# Mutational analysis of a nanobody designed against a DUF1273 domain-containing protein

The target was a DUF1273 domain-containing protein from Actinomycetes.

Target sequence: MTRIGITGHQGLPAEAVPYVTQRVRGILTKTAPPLIGYGCLAEGADQLFAHELLDAGGELHVVIPAEGYDGTFSDTDKGTYFALLYKATSVTRLPFEAPSEKAYDAAGQWVTKHCETLIAVWDGQPARGLGGTADAVAHARKLGRTVQVVWPDGVHRA

Starting nanobody, numbered sequentially along the chain: QLQLVESGGGLVQPGGSLRLSCEASGFTGTIPVMGWYRQAPGKQRELVAFIRISGWTIYADSVKGRFTISRDNAKNTVYLQMNSLRPEDTAIYYCATRARPGGRPGGLQDYWGKGTPVTVSS

Folding the sequences together gives this model.
């Protein structure tokens, strides 16, 4: 079994979605079952990964960064978030009382500790704050995890 | 044979209460999640609530504060206490779960009950 983590940008530009989907699907298809995936179900990359993982017959393990995390989603994405939570094999809630950069950083560290390979849907730019994609990549590299960066050339994050 | 059997539906006046039950039988391992979905005439099936084996719950916004989900892990049974019922709660209520057939590692499969009708009408 191979443990795969996801991190990535929440605001995926529409033009990036087909490329990212194809790359994520390719990584999952090349991985010997059982597929075991870890993520936060954030809008964008996390939810895209979760859908592809489940479609491939994989196990979804979710970390929730904080109490009230569902309140950070749009109404449409909140419905998708609950649907994915229902499908999860496990759900772990971190002991933060509210969404924060510190909670997001702790969740990124949780994901990187549980995986052997991290898929990073990441434009390669420095973090805009604590707990973003760049921080998760840094955690994974520090732990010696394999990092697979996925981003189409010439596209700016939203 | 893996089965979900709902009970407790019926006709009730607005403001009334009903308690739905659903027993899961034939499952050999733990059931990570049990829940209730509903489908009103002409509408898509929608989440009402689910409860994970740890006791953690999620409710649709439309039912928060009025409905309470609970489970008895020893009996593999999920309950939905529905209070302050409104005509818009009228629907067929489906018990739902995800579980591994035979306990194998890998993906969970969906299981659905046949549904129990709830009508809220004067």
């Amino acid at each position: 079994m191979t443990r795969i983590g996801i991190t990535g940008h929440q605001g995926l530009p529409a033009e990036a979605v087909p490329y990212v989907t194809q790359r994520v699907r390719g990584i999952l298809t090349k991985t010997a079952p059982p597929l075991i995936g870890y993520g936060c179900l954030a809008e964008g990359a996390d939810q895209l990964f979760a859908h592809e993982l489940l479609d491939a017959g994989g196990e979804l393990h979710v970390v929730i960064p904080a109490e009230g995390y569902d309140g950070t989603f749009s109404d449409t994405d909140k419905g998708t978030y609950f649907a994915l939570l229902y499908k999860a094999t496990s759900v772990t809630r971190l002991p933060f009382e509210a969404p924060s950069e510190k909670a997001y950083d702790a969740a990124g560290q949780w994901v990187t500790k549980h995986c052997e390979t991290l898929i990073a849907v990441w434009d390669g730019q420095p973090a805009r704050g604590l707990g973003g994609t760049a921080d998760a990549v840094a955690h994974a590299r520090k732990l010696g995890r394999t990092v697979q960066v996925v981003w189409p050339d010439g596209v700016h994050r939203a | 044979q893996l089965q979900l059997v709902e009970s407790g539906g019926g006709l009730v006046q607005p403001g009334g209460s009903l308690r739905l039950s659903c027993e899961a039988s034939g499952f050999t391992g733990t059931i990570p999640v049990m829940g209730w979905y509903r489908q009103a005439p002409g509408k898509q099936r929608e989440l009402v609530a689910f409860i994970r084996i740890s006791g953690w719950t999620i409710y649709a916004d439309s039912v928060k504060g009025r409905f309470t989900i609970s489970r008895d892990n020893a009996k593999n049974t999920v309950y939905l206490q529905m209070n302050s019922l409104r005509p818009e709660d009228t629907a067929i209520y489906y018990c739902a779960t995800r579980a591994r057939p035979g306990g194998r590692p890998g993906g969970l499969q969906d299981y659905w009950g046949k549904g129990t009708p709830v009508t809220v009408s004067s």

All structures and binding outcomes described here were predicted by computation, and none was measured in an assay.

## CDR3 and CDR1 around target Tyr86 and Lys87

With R98E in CDR3, predicted binding weakened sharply. In the starting design, which served as the parent, binder Arg98 lay against the target's helical residues Tyr86 and Lys87 and hydrogen-bonded to the Lys87 backbone. The mutant could not be placed reliably on the target. Glutamate is shorter than arginine and cannot donate a hydrogen bond to a backbone carbonyl, which probably outweighed any attraction to the lysine. The parent was kept.

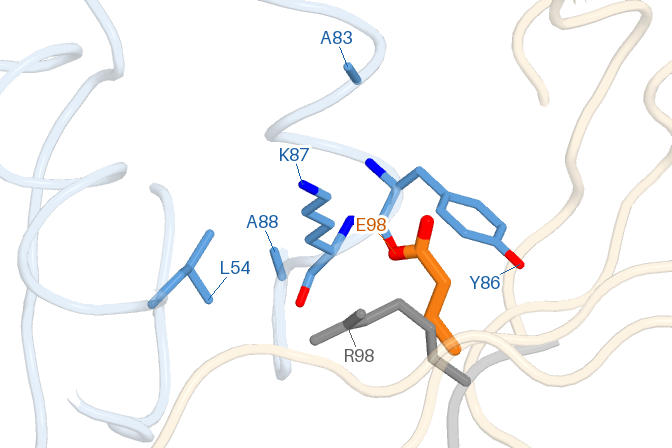
R98E superimposed on the parent's pose near target Tyr86, Lys87 and Ala88, with the old side chain in gray, the new one in orange and target residues in blue. Throughout, dashed lines are the polar contacts of just the one model drawn; only those that persist from model to model count as bonds in the text.

L108N, also in CDR3, probably made no difference to predicted binding. Binder Leu108 had only grazed target Lys87, Ala88 and Thr89, whereas the asparagine hydrogen-bonded to Thr89. Framework Leu47 also gained contact with target Phe82, but the backbone hydrogen bond between binder Gly107 and target Gly57 was lost. These changes may have offset one another, and the mutation was not retained.

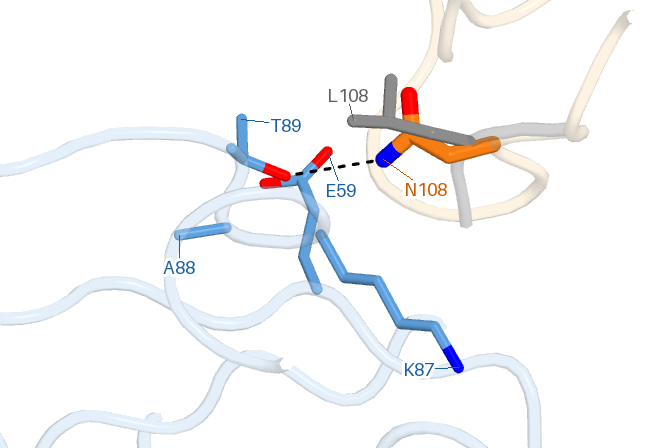
L108N beside target Glu59, Lys87, Ala88 and Thr89.

Predicted binding after V33F in CDR1 together with T97L in CDR3 was far worse than that of the parent. Both positions had engaged target Tyr86, Val33 through packing and Thr97 through a backbone hydrogen bond. No dependable model of the mutant complex emerged. The larger side chains may have crowded the tyrosine, although neither mutation could be blamed individually. Both were discarded.

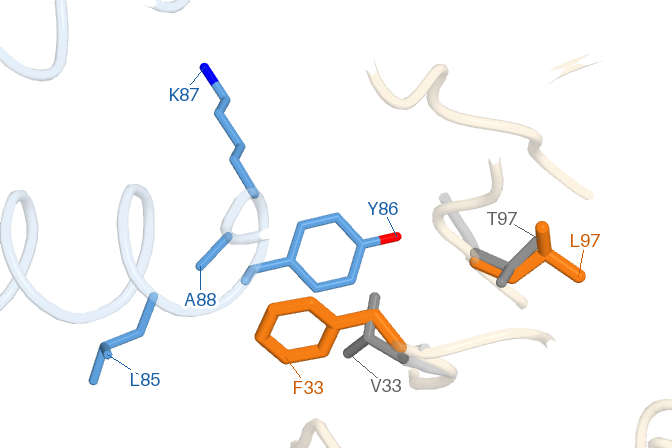
V33F and T97L superimposed on the parent's pose, with target Leu85, Tyr86, Lys87 and Ala88.

## The target strand at Val91 and the neighboring helix

When the binder carried S54E in CDR2, it was predicted to bind much more strongly. Binder Ser54 had made no persistent contact, but the glutamate rested against target Val91 and hydrogen-bonded to its backbone. Binder Arg52 also gained packing against target Ala88. The longer side chain presumably brought a hydrogen-bond acceptor within reach of the strand, and its negative charge may have helped to position the nearby arginine. This mutant became the parent.

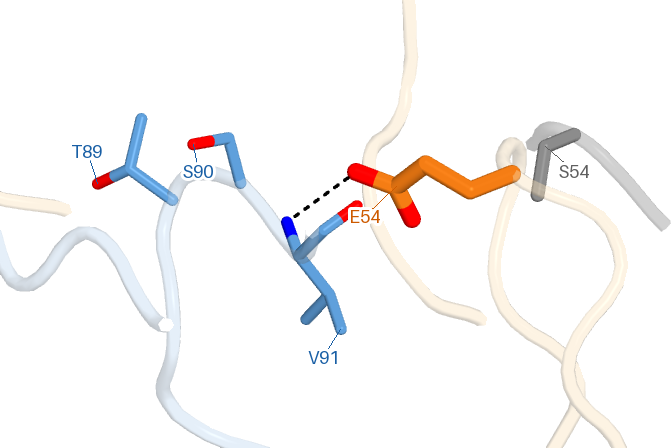
S54E beside target Thr89, Ser90 and Val91.

T97I in CDR3 was judged a major setback for predicted binding. The backbone hydrogen bond from binder Thr97 to target Tyr86 disappeared, and the isoleucine formed no lasting contact in its place. Isoleucine shares threonine's branching but is larger and lacks the hydroxyl, so the small polar side chain may have been needed to hold the backbone in position. Thr97 was retained.

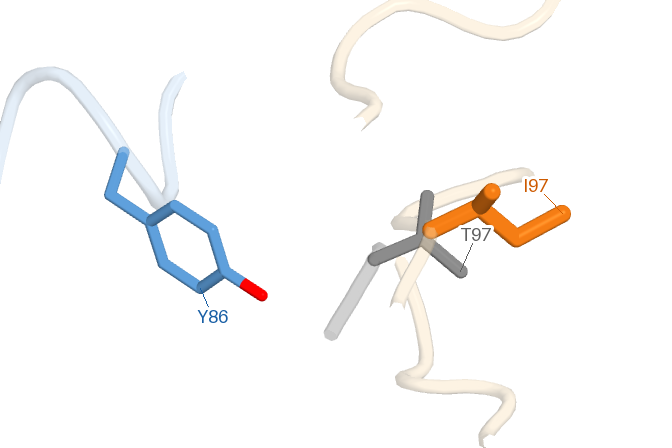
T97I beside target Tyr86.

Introduced together into the parent, the CDR2 mutations R52L and I58M severely impaired modelled binding. Binder Arg52 had hydrogen-bonded to the backbone of target Leu85, Ala88 and Thr89 while packing against Ala88 and Val91, and binder Ile58 had touched target Phe82 and Leu85. The mutant had no well-defined position on the target. Arginine suits the carbonyls exposed where a helix ends, and leucine cannot bond to them. This was a plausible cause, but a contribution from I58M could not be excluded, and neither mutation was kept.

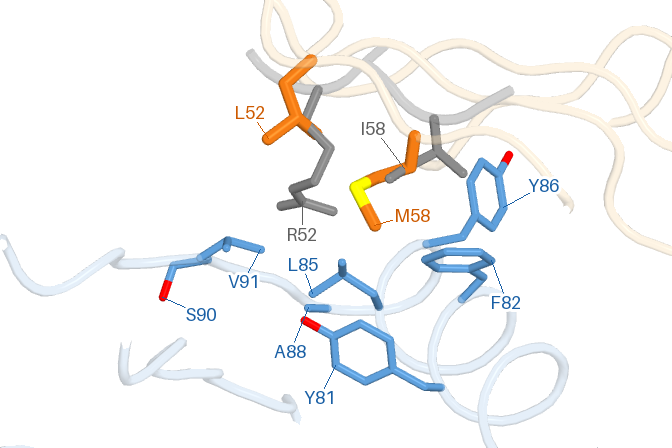
R52L and I58M with target Phe82, Leu85, Tyr86, Ala88 and Val91.

With E54F and I58Y, both in CDR2, computed binding fell steeply. Binder Phe54 lost the glutamate's hold on target Val91, while Tyr58 preserved packing against target Phe82 and Leu85 and added a hydrogen bond to Arg93. Elsewhere, gains included a salt bridge from binder Asp61 to target Lys78, and losses included the contacts of binder Arg52 with the side of target Ala88 and of binder Gly107 with target Gly57. The new interactions apparently did not compensate for those removed, and the parent was unchanged.

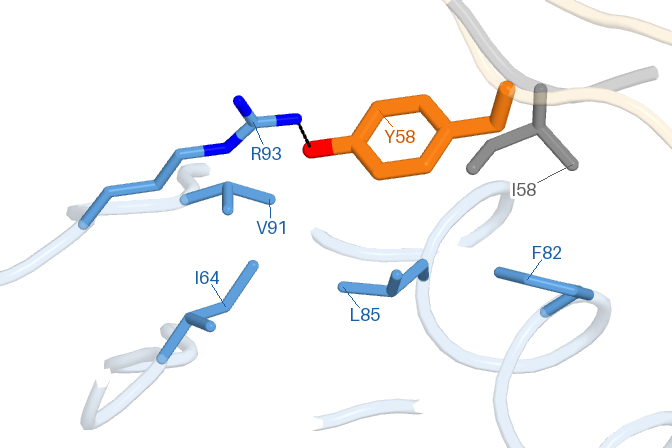
I58Y with target Ile64, Phe82, Leu85, Val91 and Arg93.

T97W in CDR3 amounted to a large predicted impairment. As with isoleucine, the backbone hydrogen bond to target Tyr86 was lost, and the tryptophan found no stable partner. Binder Pro32 gained contact with target Thr89, but binder Phe50 and Gly107 lost their respective contacts with target Leu85 and Gly57. Such scattered changes suggested that the bulky ring disturbed how the nanobody sat. The mutation was rejected.

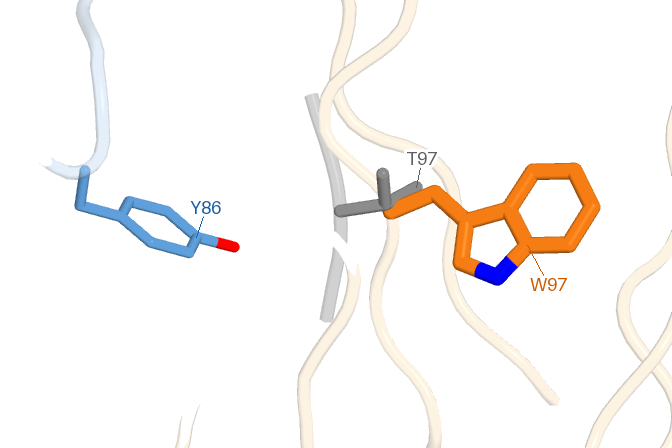
T97W beside target Tyr86.

Modelled binding after E54F alone was far poorer than that of the parent. The complex could not be predicted with confidence, so the contacts of binder Phe54 were unknown. A phenyl ring cannot reproduce the glutamate's hydrogen bond to the backbone of target Val91, which probably accounted for the decline. E54F was thus sufficient for a large loss without I58Y, and Glu54 was kept.

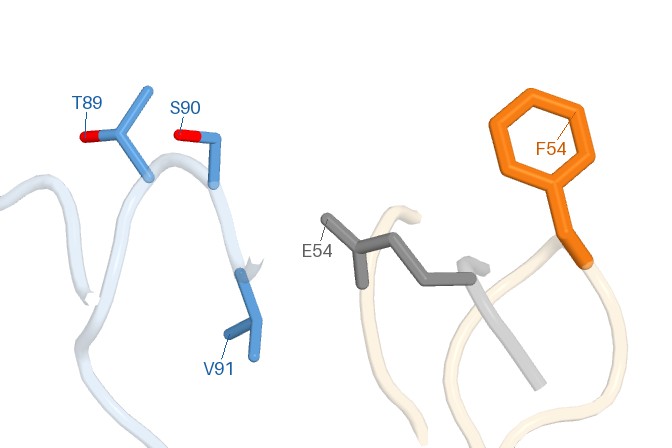
E54F beside target Thr89, Ser90 and Val91.

When CDR3 carried R98T, the nanobody was expected to bind much less strongly. Binder Arg98 had spanned target Tyr86 and Lys87 in this parent, whereas threonine reached only Tyr86, and the binder shifted on the target. Together with R98E, this suggested that the position depended on the reach of arginine and that avoiding a negative charge was not enough. Arg98 was retained.

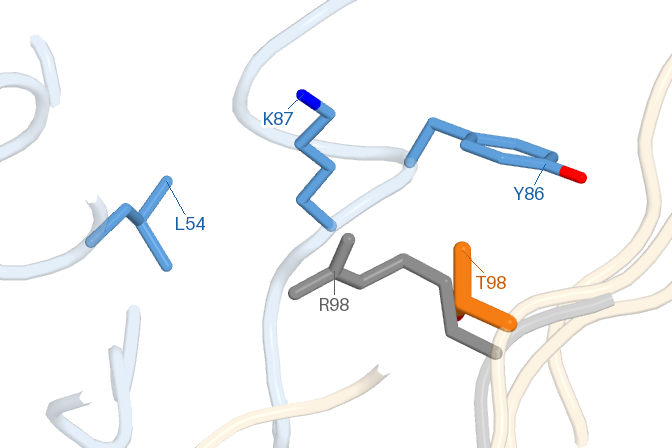
R98T with target Leu54, Tyr86 and Lys87.

## Target Phe82 and the tip of CDR3

The pairing of I58G in CDR2 with R104S in CDR3 counted as a gain in predicted binding. Binder Ile58 had lain against target Phe82 and Leu85, but the glycine only brushed Phe82. In its place, binder Leu47 met target Phe82 and Tyr86, and binder Phe50 also reached Phe82. Removing the branched side chain may have let these hydrophobic neighbors settle onto the helix. Neither arginine nor serine at binder position 104 contacted the target consistently, although an indirect effect of R104S remained possible. Both mutations were carried into the new parent.

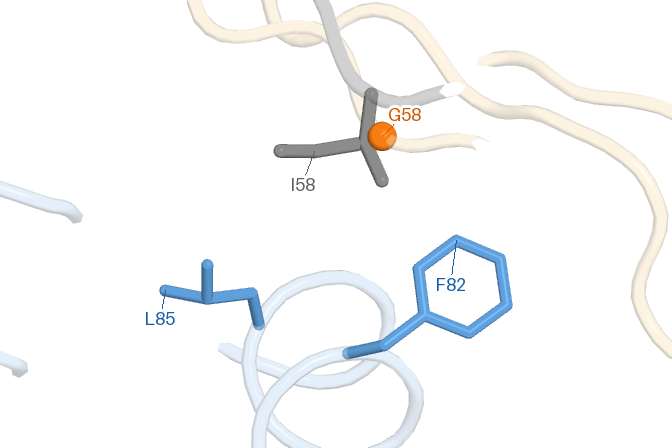
I58G beside target Phe82 and Leu85.

Placed in this parent, the CDR3 mutation P105M left predicted binding essentially unaltered. Binder Pro105 had rested against Pro34 in a target loop, and the methionine made no sustained contact. The proline pairing therefore seemed to contribute little. The mutation was not adopted.

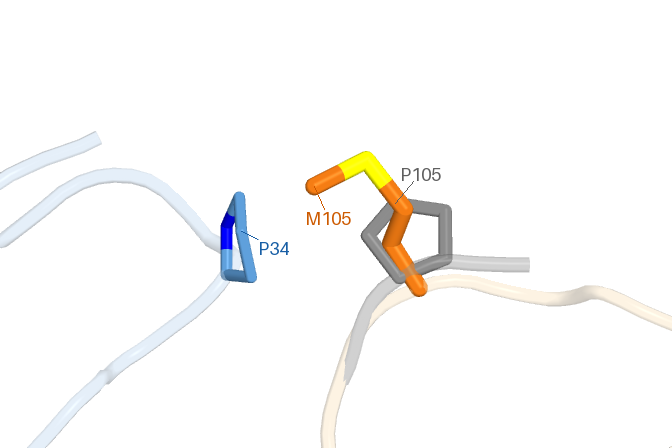
P105M beside target Pro34.

## CDR2 between target Leu85 and Arg93

With R52Y, predicted binding weakened greatly. The tyrosine still hydrogen-bonded to the backbone of target Leu85 and Ala88 and packed against Leu85 and Val91, but it lacked the arginine's bond to Thr89. Binder Glu54 also let go of target Val91, and binder Trp56 of target Arg93. Framework Lys64 gained a salt bridge to target Asp70 while approaching the like-charged target Lys78. The effect on Glu54 suggested that Arg52 helped to organize its CDR2 neighbors, and the parent was kept.

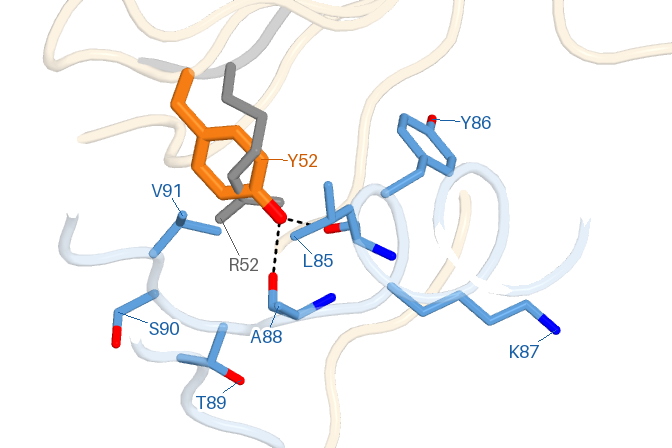
R52Y with the target segment from Leu85 to Val91.

R52F was also a predicted impairment, though a smaller one. The phenylalanine packed against target Leu85, Ala88 and Val91 but made none of the arginine's hydrogen bonds. Binder Glu54 again lost target Val91, binder Arg98 lost its bond to the backbone of target Lys87, and binder Lys64 approached target Lys78. Aromatic packing appeared to be an inadequate substitute for arginine, although the contacts did not explain why tyrosine fared worse. Arg52 was retained.

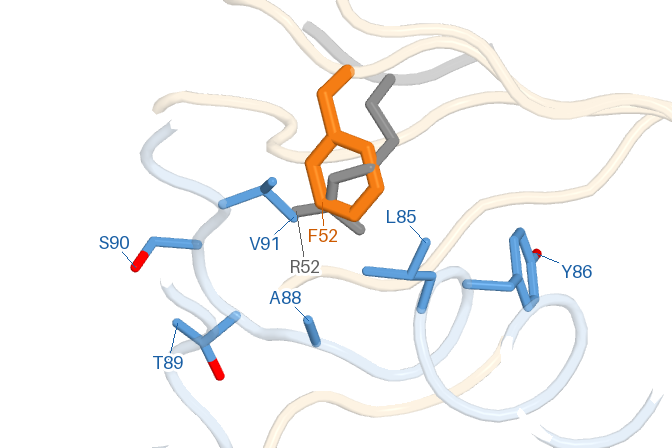
R52F with target Leu85, Ala88, Thr89 and Val91.

Predicted binding after W56L was better than that of the parent. Binder Trp56 had lain across the target strand residues Ile64, Val91 and Arg93, whereas the leucine packed against Leu85 on the target helix. The smaller aliphatic side chain may have fitted more easily between helix and strand, although the contacts alone did not establish this. The mutation was kept.

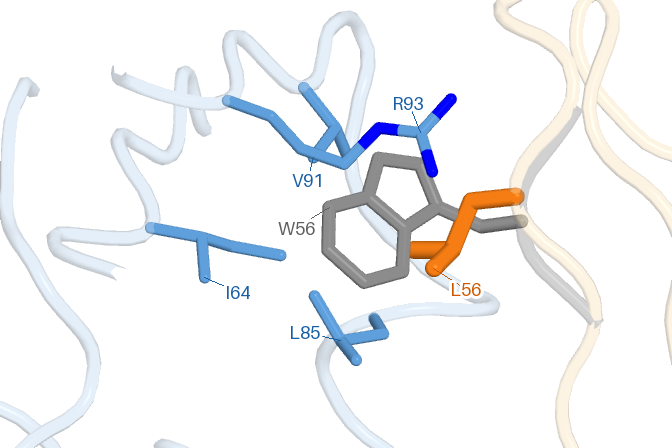
W56L with target Ile64, Leu85, Val91 and Arg93.

## The interface as a whole

The best design combined S54E, W56L, I58G and R104S. It was predicted to bind far better than the starting nanobody, and its interface was modelled with confidence.

Final sequence: QLQLVESGGGLVQPGGSLRLSCEASGFTGTIPVMGWYRQAPGKQRELVAFIRIEGLTGYADSVKGRFTISRDNAKNTVYLQMNSLRPEDTAIYYCATRARPGGSPGGLQDYWGKGTPVTVSS

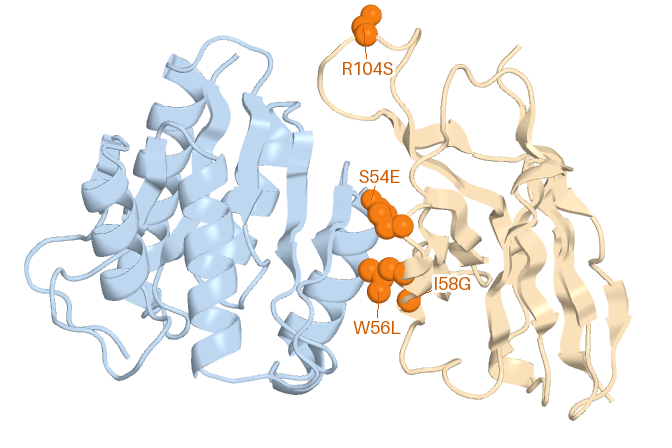
The final complex, with the target in pale blue, the binder in pale orange and the side chains that differ from the start as orange spheres.

The predictions favored a binder that combined hydrogen bonds to the target backbone with hydrophobic packing on the helix. In CDR2, they favored arginine at position 52 as a donor to the backbone of target Leu85, Ala88 and Thr89, and glutamate at position 54 as an acceptor at target Val91. In CDR3, they favored the small polar Thr97 and the long Arg98 beside target Tyr86 and Lys87. A salt bridge from binder Arg100 to target Glu59 was also present but was not probed.

Binder Val33, Tyr37, Leu47 and Phe50 covered the helical face formed by target Phe82, Leu85 and Tyr86. Smaller residues were preferred beside them, namely leucine at position 56 and, with the caveat that it arrived alongside R104S, glycine at position 58. Binder positions 105 and 108 tolerated the mutations tried. The predictions argued against aromatic residues at binder positions 52 and 54, larger hydrophobic residues at 97, and shorter or acidic residues at 98.